Researcher: The target is a bacterial ABM domain-containing protein: MAEITEIFVLKMKDPARADAIRERAREDFTQLEGVTSWKTYVTTNPDRPTLFAEIYTFPNHETAKKVTPQFGERELTKAFVDEIEEFVVGQYFTEYVSTERR

The starting nanobody, numbered sequentially along its chain, is: QVQLQESGGGLVQPGGSLRLSCAASGFTDDYYRMSWVRQAPGEGREWVSDIIWNAGATFYADSVKGRFTIARDNVKNTLYLLMDSLKSDDTAVYYCARGDIQTIRKLLGFDHWGQGTQVTVSS

This is the structural model for those sequences.
């Protein structure tokens, strides 16, 4: 089964507060069976200091759909969700494998 | 295809509580917003609350914050609105709706609507 990447592009209410909560939430969430990783990126655009990408990986789509609901239910991840001002992108992705031939 | 059906409305006294339900069928894997929207007699629609279904993020209009709670049950594919401390101004038909996550807190971007359930708050 293909690995699933869950990609959010988010606008945070307060990046510093979100960062403190995120680090505790990351430890909690990534200990769950079926959560492979959670990585965080911030935009390099200085005019958008609250814009972040949160990238989650799971071993397959069924696992991702089973585990993702816990994000809004567990104390620490729910606290992180409360720091989100806007969702710009939110979707499950899988690796695109080209079928082009010479 | 998504189908939405509300229930749980009724007559309640000021200060009372109600729980609204919205049964969803035809559920898909795509990320989406589920919402409660209300319409009082003779008025336009008013956004009440959102939940981002997959991740559980919740948002509330200022007029209901602290009194209403949106929740979901992924097993039953059911959306809830728990309404406490009801006021006469909460009297309306309440609709559940599905829409885009990019349009949270806004009265736009909805692609499916339920038929509504009446909530009446009066002495």
């Amino acid at each position: 089964m293909a690995e699933i990447t869950e990609i959010f592009v988010l606008k945070m209410k307060d990046p510093a507060r979100a960062d403190a909560i995120r680090e505790r939430a990351r430890e909690d969430f990534t200990q769950l069976e079926g959560v492979t990783s959670w990585k965080t990126y911030v935009t390099t655009n200085p005019d958008r200091p609250t814009l972040f990408a949160e990238i989650y990986t799971f071993p397959n789509h069924e696992t991702a759909k089973k585990v993702t609901p816990q994000f809004g239910e567990r104390e620490l991840t729910k606290a992180f969700v409360d720091e989100i001002e806007e969702f710009v992108v939110g979707q499950y992705f899988t690796e695109y494998v080209s079928t082009e031939r010479r | 295809q998504v189908q939405l059906q509300e229930s749980g409305g009724g007559l309640v006294q000021p200060g009372g509580s109600l729980r609204l339900s919205c049964a969803a069928s035809g559920f898909t894997d795509d990320y989406y917003r589920m919402s409660w929207v209300r319409q009082a007699p003779g008025e336009g629609r008013e956004w009440v609350s959102d939940i981002i279904w997959n991740a559980g993020a919740t948002f509330y209009a200022d007029s209901v914050k602290g009194r209403f709670t949106i929740a979901r049950d992924n097993v039953k594919n059911t959306l809830y609105l728990l309404m406490d401390s009801l006021k006469s101004d909460d009297t309306a038909v309440y609709y559940c709706a599905r829409g885009d996550i990019q349009t949270i807190r806004k009265l736009l971007g909805f692609d499916h609507w339920g038929q509504g359930t009446q909530v009446t708050v009066s002495s």

Modeller: Every structure and outcome discussed here is a computational prediction, not a measurement.

Researcher: What does changing the binder's arginine 105 to isoleucine do in CDR3?

Modeller: It is predicted to destabilize the complex severely. Arg105 lies against target Glu85 and hydrogen-bonds to its backbone, whereas the variant has no reliable binding pose. Isoleucine's side chain cannot donate a hydrogen bond, which may explain the loss. The starting design remains the incumbent.

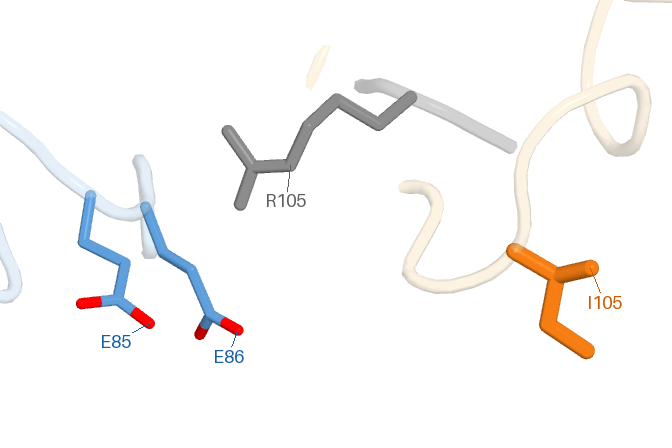
Arginine 105 to isoleucine, overlaid on the earlier pose, with the old side chain gray, the new one orange, and target Glu85 and Glu86 blue. In every panel, a dashed line is a polar contact in that particular model; a bond that most other predictions lack is treated as absent in the text.

Researcher: And tyrosine 31 to phenylalanine, in CDR1?

Modeller: Predicted affinity rises, and this becomes the incumbent. The ring still rests on target Phe8, Gly90, Gln91 and Tyr92, and touches Glu6 without the former hydrogen bond. Binder Asp30 also gains a salt bridge to target Lys65. This partly aromatic patch may prefer a ring with no hydroxyl to bury.

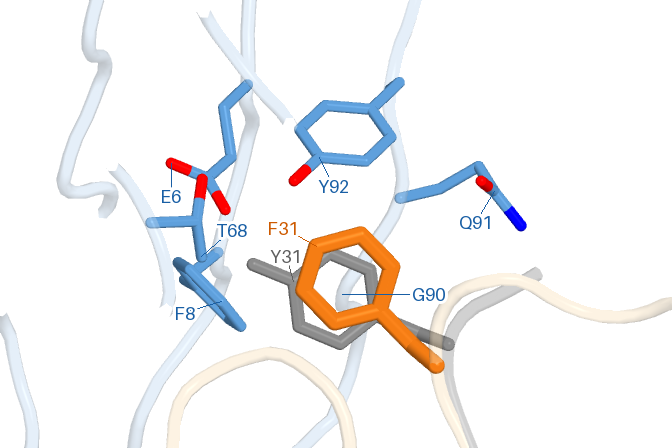
Tyrosine 31 to phenylalanine, among target Glu6, Phe8, Gly90, Gln91 and Tyr92.

Researcher: What about glutamine 102 to histidine, in CDR3?

Modeller: Predicted affinity is essentially unchanged, so Gln102 stays. Histidine keeps the contact with target Val88 but gives up the hydrogen bond to its backbone, suggesting that this bond is dispensable.

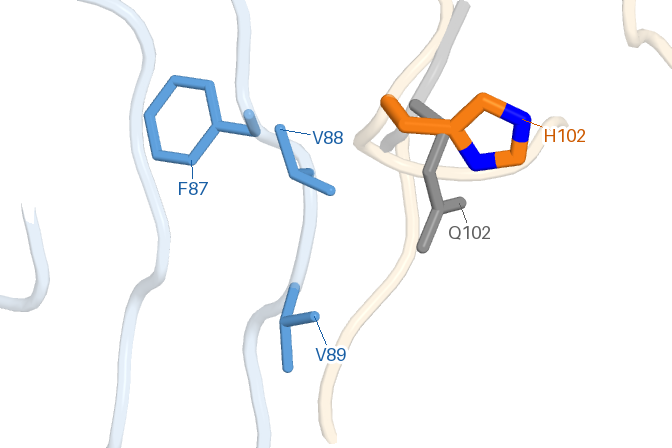
Glutamine 102 to histidine, beside target Phe87, Val88 and Val89.

Researcher: And glutamine 102 to tryptophan?

Modeller: The calculation strongly disfavors it. Where glutamine holds onto target Val88, tryptophan leaves the binder without a convincing placement. Its double ring may be too bulky beside this strand.

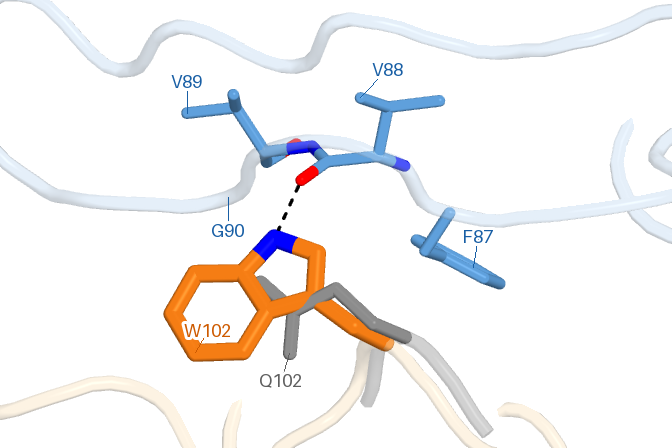
Glutamine 102 to tryptophan, along target Phe87 through Gly90.

Researcher: How does glutamine 102 to phenylalanine fare?

Modeller: Predicted affinity falls sharply, and no dependable pose shows what replaces the contact with target Val88. Since histidine is tolerated, the position probably accepts a ring only if it is small or polar enough.

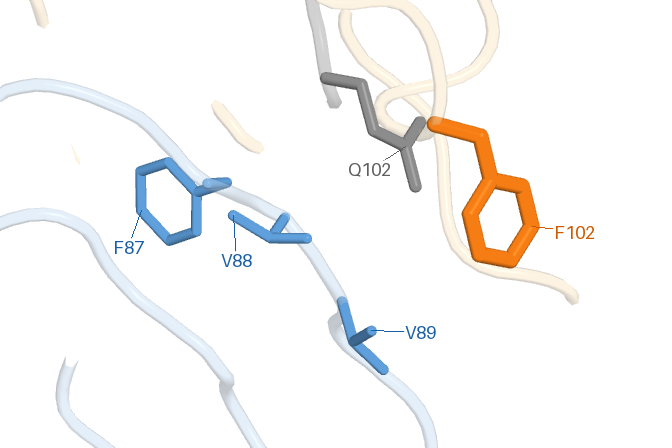
Glutamine 102 to phenylalanine, overlaid on the earlier pose near target Phe87, Val88 and Val89.

Researcher: The next step is asparagine 54 to phenylalanine, in CDR2.

Modeller: The calculation has no real preference, so the incumbent stands. Asn54 only grazes target Thr68 and Pro69, while phenylalanine nestles against Phe8, Thr68, Phe71 and Phe87. Binder Asp30 and Ala55 gain contacts too, but binder Phe59 leaves target Phe87, Ile101 leaves target Gly90, and Gln102 loses its hydrogen bond. Gains and losses plausibly cancel.

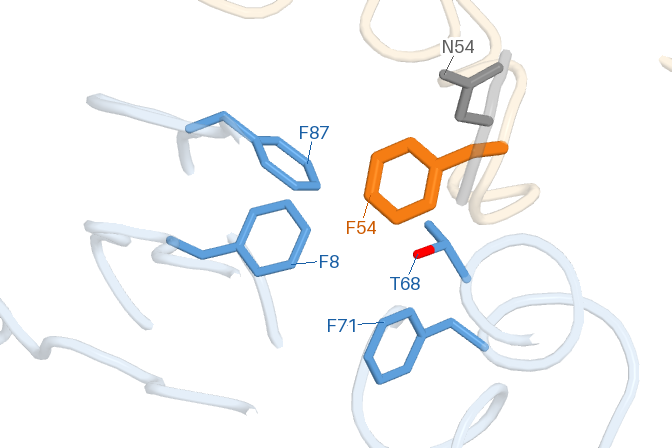
Asparagine 54 to phenylalanine, with target Phe8, Thr68, Phe71 and Phe87.

Researcher: What comes of isoleucine 104 to leucine, in CDR3?

Modeller: The modelled interface deteriorates, so Ile104 stays. Both isomers touch target Phe87, although the salt bridge from binder Asp30 to target Lys65 disappears. Side-chain branching may matter, but the contacts give no clear cause.

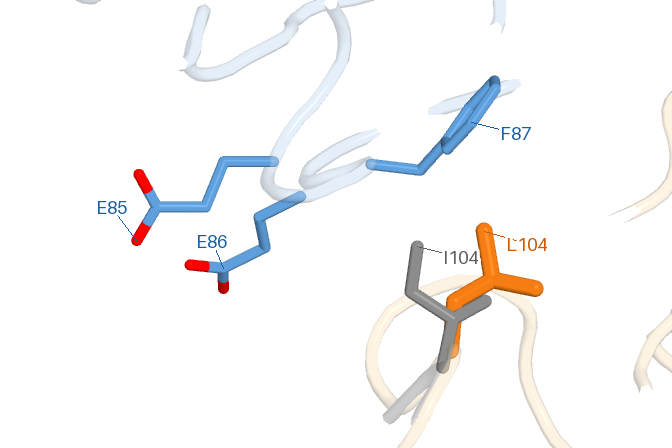
Isoleucine 104 to leucine, beside target Glu85, Glu86 and Phe87.

Researcher: And asparagine 54 to serine, back in CDR2?

Modeller: This mutation is favored by the calculation and joins the incumbent. Serine brushes target Thr68 and Pro69 as asparagine does, and now Phe8 too, which hardly explains the gain. Binder Asp30 again loses its salt bridge, so that pairing appears unnecessary.

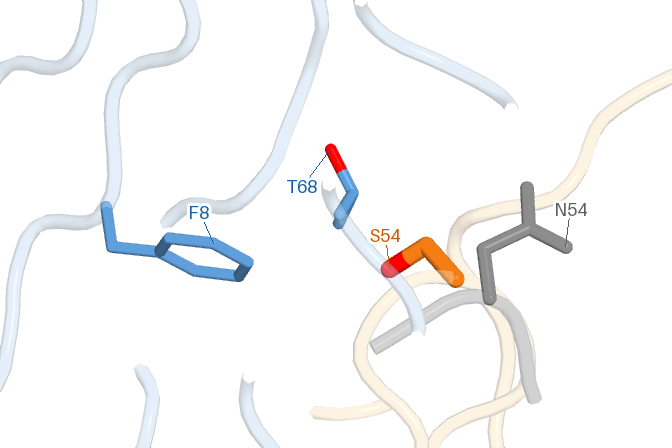
Asparagine 54 to serine, near target Phe8 and Thr68.

Researcher: What about alanine 57 to aspartate, in the same loop?

Modeller: It is predicted to destabilize the complex greatly and is dropped. Ala57 sits against target Val81, and the variant cannot be placed with confidence. Pressing a charge onto that hydrophobic surface probably strips away water without compensation.

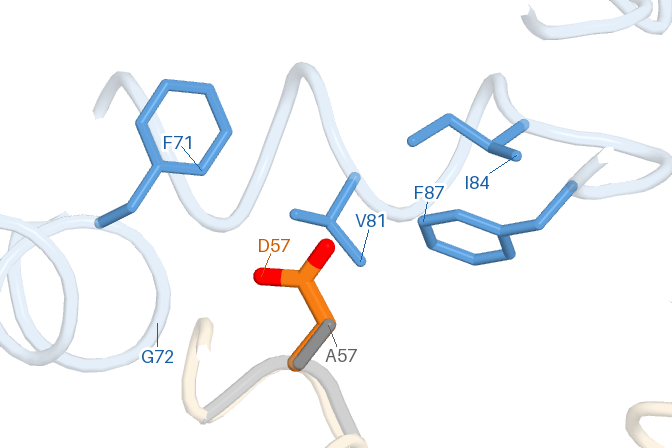
Alanine 57 to aspartate, overlaid on the earlier pose near target Phe71, Val81, Ile84 and Phe87.

Researcher: How does aspartate 30 to threonine do, in CDR1?

Modeller: Predicted affinity falls, so Asp30 remains. A glancing contact with target Lys65 gives way to an equally faint one with Tyr92. Losing a negative charge near the lysine might contribute, but such weak contacts settle little.

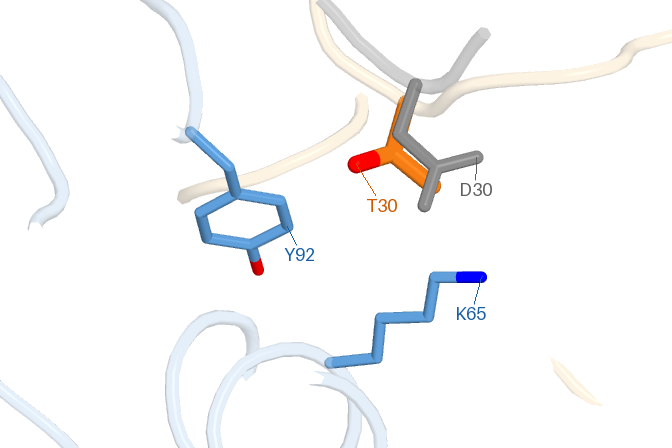
Aspartate 30 to threonine, with target Lys65 and Tyr92.

Researcher: Next is alanine 55 to proline, in CDR2.

Modeller: The modelled interface improves, and proline is carried forward. Alanine's backbone hydrogen bond with target Gly72 is replaced by packing against Phe8, Val81 and Phe87. In the binder, Ala57 moves from target Val81 to Phe87, Ile101 reaches target Val89, and Phe59 and Ile104 lose target Val81 and Phe87, respectively. Proline's nonpolar ring likely suits this hydrophobic patch and may also stiffen the loop.

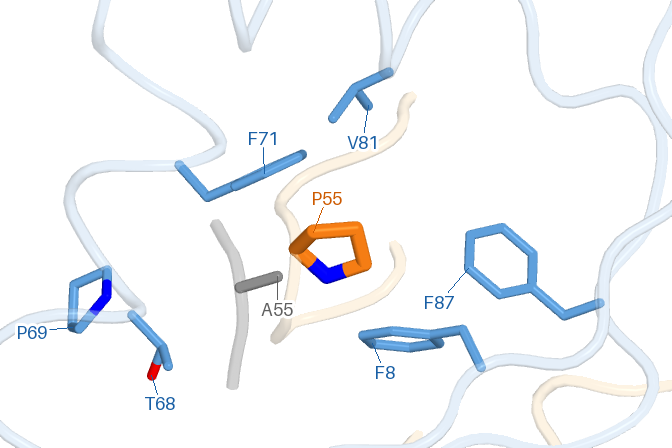
Alanine 55 to proline, among target Phe8, Phe71, Val81 and Phe87.

Researcher: And phenylalanine 59 to methionine, also in CDR2?

Modeller: Predicted affinity falls steeply, so Phe59 is retained. Its ring leans on target Phe87, while the methionine variant finds no trustworthy pose. A flexible chain apparently cannot replace that aromatic pairing, despite being hydrophobic.

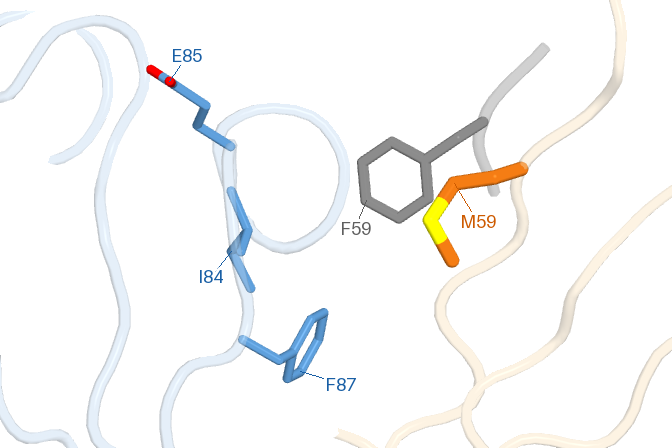
Phenylalanine 59 to methionine, beside target Ile84, Glu85 and Phe87.

Researcher: What happens on returning the binder's phenylalanine 31 to tyrosine?

Modeller: The calculation disfavors it, and Phe31 stays. The hydrogen bond to target Glu6 returns, with the same packing partners. As in the earlier comparison, that bond may not repay the cost of taking the hydroxyl out of water.

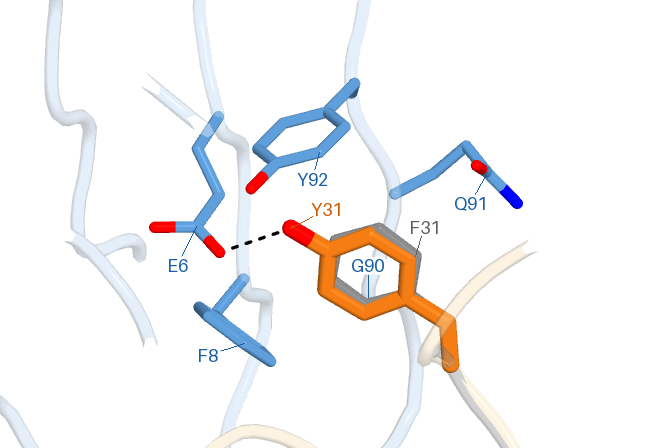
Phenylalanine 31 to tyrosine, with target Glu6, Phe8, Gly90, Gln91 and Tyr92.

Researcher: And phenylalanine 31 to arginine?

Modeller: The modelled interface deteriorates, leaving the incumbent in place. Arginine forms a salt bridge with target Glu6 but abandons Phe8 and Gly90. Despite some new contacts elsewhere, binder Pro55 also loses target Phe8, and binder Gln102 its hydrogen bond. Charge pairing seems a poor trade for the ring's fit.

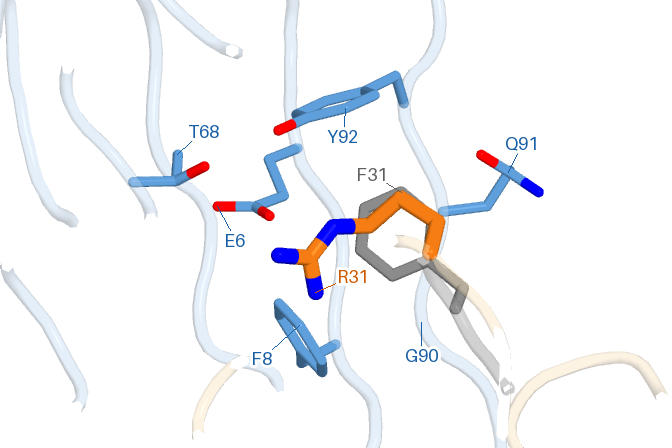
Phenylalanine 31 to arginine, among target Glu6, Phe8, Gly90, Gln91 and Tyr92.

Researcher: What does arginine 105 to proline do in CDR3?

Modeller: It is heavily disfavored by the calculation and discarded. In the incumbent, Arg105 makes both a backbone hydrogen bond and a salt bridge with target Glu85. Proline makes no lasting contact, and binder Gln102 lets go of target Val88. Together with the isoleucine result, this suggests that arginine's polar interactions anchor the loop.

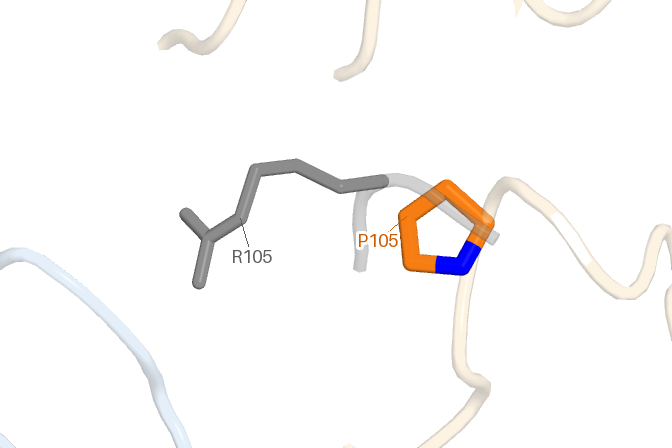
Arginine 105 to proline, with the old binder overlaid on the new pose and no target residue near enough to draw.

Researcher: How about phenylalanine 31 to methionine, in CDR1?

Modeller: Predicted affinity falls a long way, so the mutation is dropped. Methionine keeps target Phe8, Gly90, Gln91 and Tyr92 but misses Glu6, and binder Ile101 slips from target Val89 to Gly90. A flat ring may fit better, though these modest changes do not explain so large a loss.

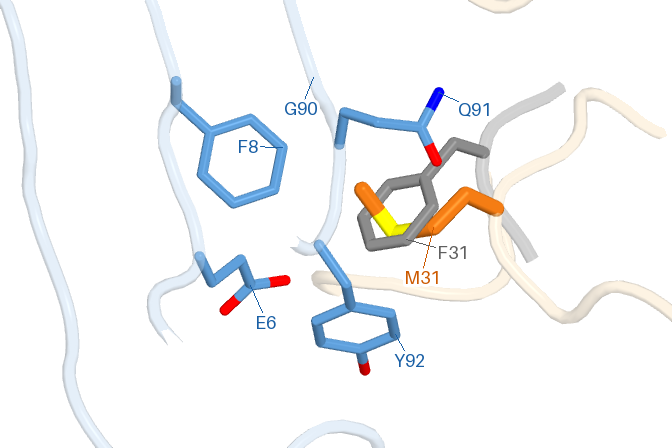
Phenylalanine 31 to methionine, near target Glu6, Phe8, Gly90, Gln91 and Tyr92.

Researcher: And phenylalanine 31 to tryptophan?

Modeller: This step is predicted to destabilize the complex severely. Tryptophan hydrogen-bonds to target Gln91 but loses Glu6, Phe8 and Gly90, and the pose shifts. Binder Asp30 and Trp53 engage target Lys65, while binder Arg105 loses its salt bridge and Ala57 and Ile101 lose packing. The larger ring probably cannot fit without displacing the other loops.

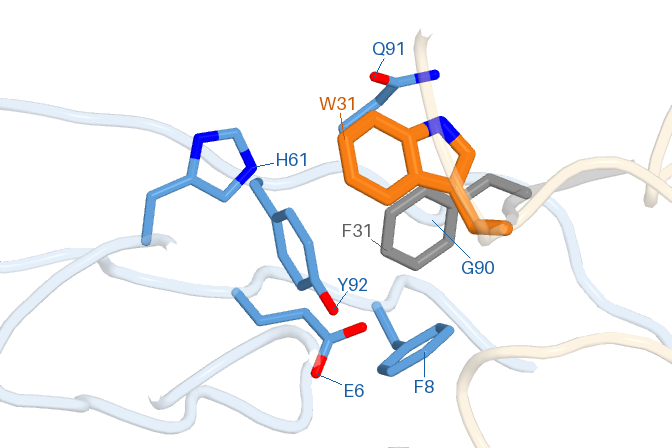
Phenylalanine 31 to tryptophan, with target Glu6, Phe8, His61, Gly90, Gln91 and Tyr92.

Researcher: Which design is best overall?

Modeller: The incumbent carrying tyrosine 31 to phenylalanine, asparagine 54 to serine and alanine 55 to proline. Its predicted affinity is far above the starting design's, and its interface is modelled with confidence. Its sequence is: QVQLQESGGGLVQPGGSLRLSCAASGFTDDFYRMSWVRQAPGEGREWVSDIIWSPGATFYADSVKGRFTIARDNVKNTLYLLMDSLKSDDTAVYYCARGDIQTIRKLLGFDHWGQGTQVTVSS

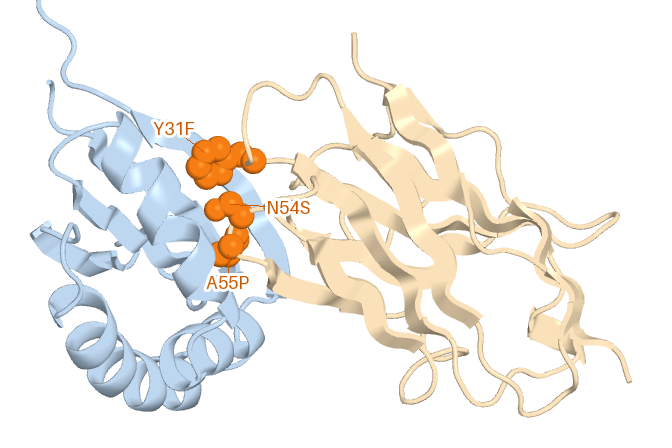
The whole final complex, with the target pale blue, the binder pale orange, and side chains that differ from the start as orange spheres.

Researcher: What does this target want from a binder?

Modeller: The predictions favor nonpolar packing around target Phe87, supplied by binder Ile52, Pro55, Ala57, Phe59 and Ile101. At binder position 31, facing target Phe8 and Gly90 through Tyr92, they prefer phenylalanine to every alternative tried. In CDR3 they favor Arg105 for pairing with target Glu85, a moderately sized polar residue at 102 beside target Val88, and isoleucine over leucine at 104. Serine is preferred at binder position 54 and aspartate at 30, for unclear reasons.

On the binder, the calculation argues against aspartate at 57, methionine at 59, large hydrophobic rings at 102 and nonpolar replacements at 105. It also warns against judging a mutation by added bonds, since tyrosine, arginine and tryptophan at 31 each gain a polar interaction yet lower predicted affinity.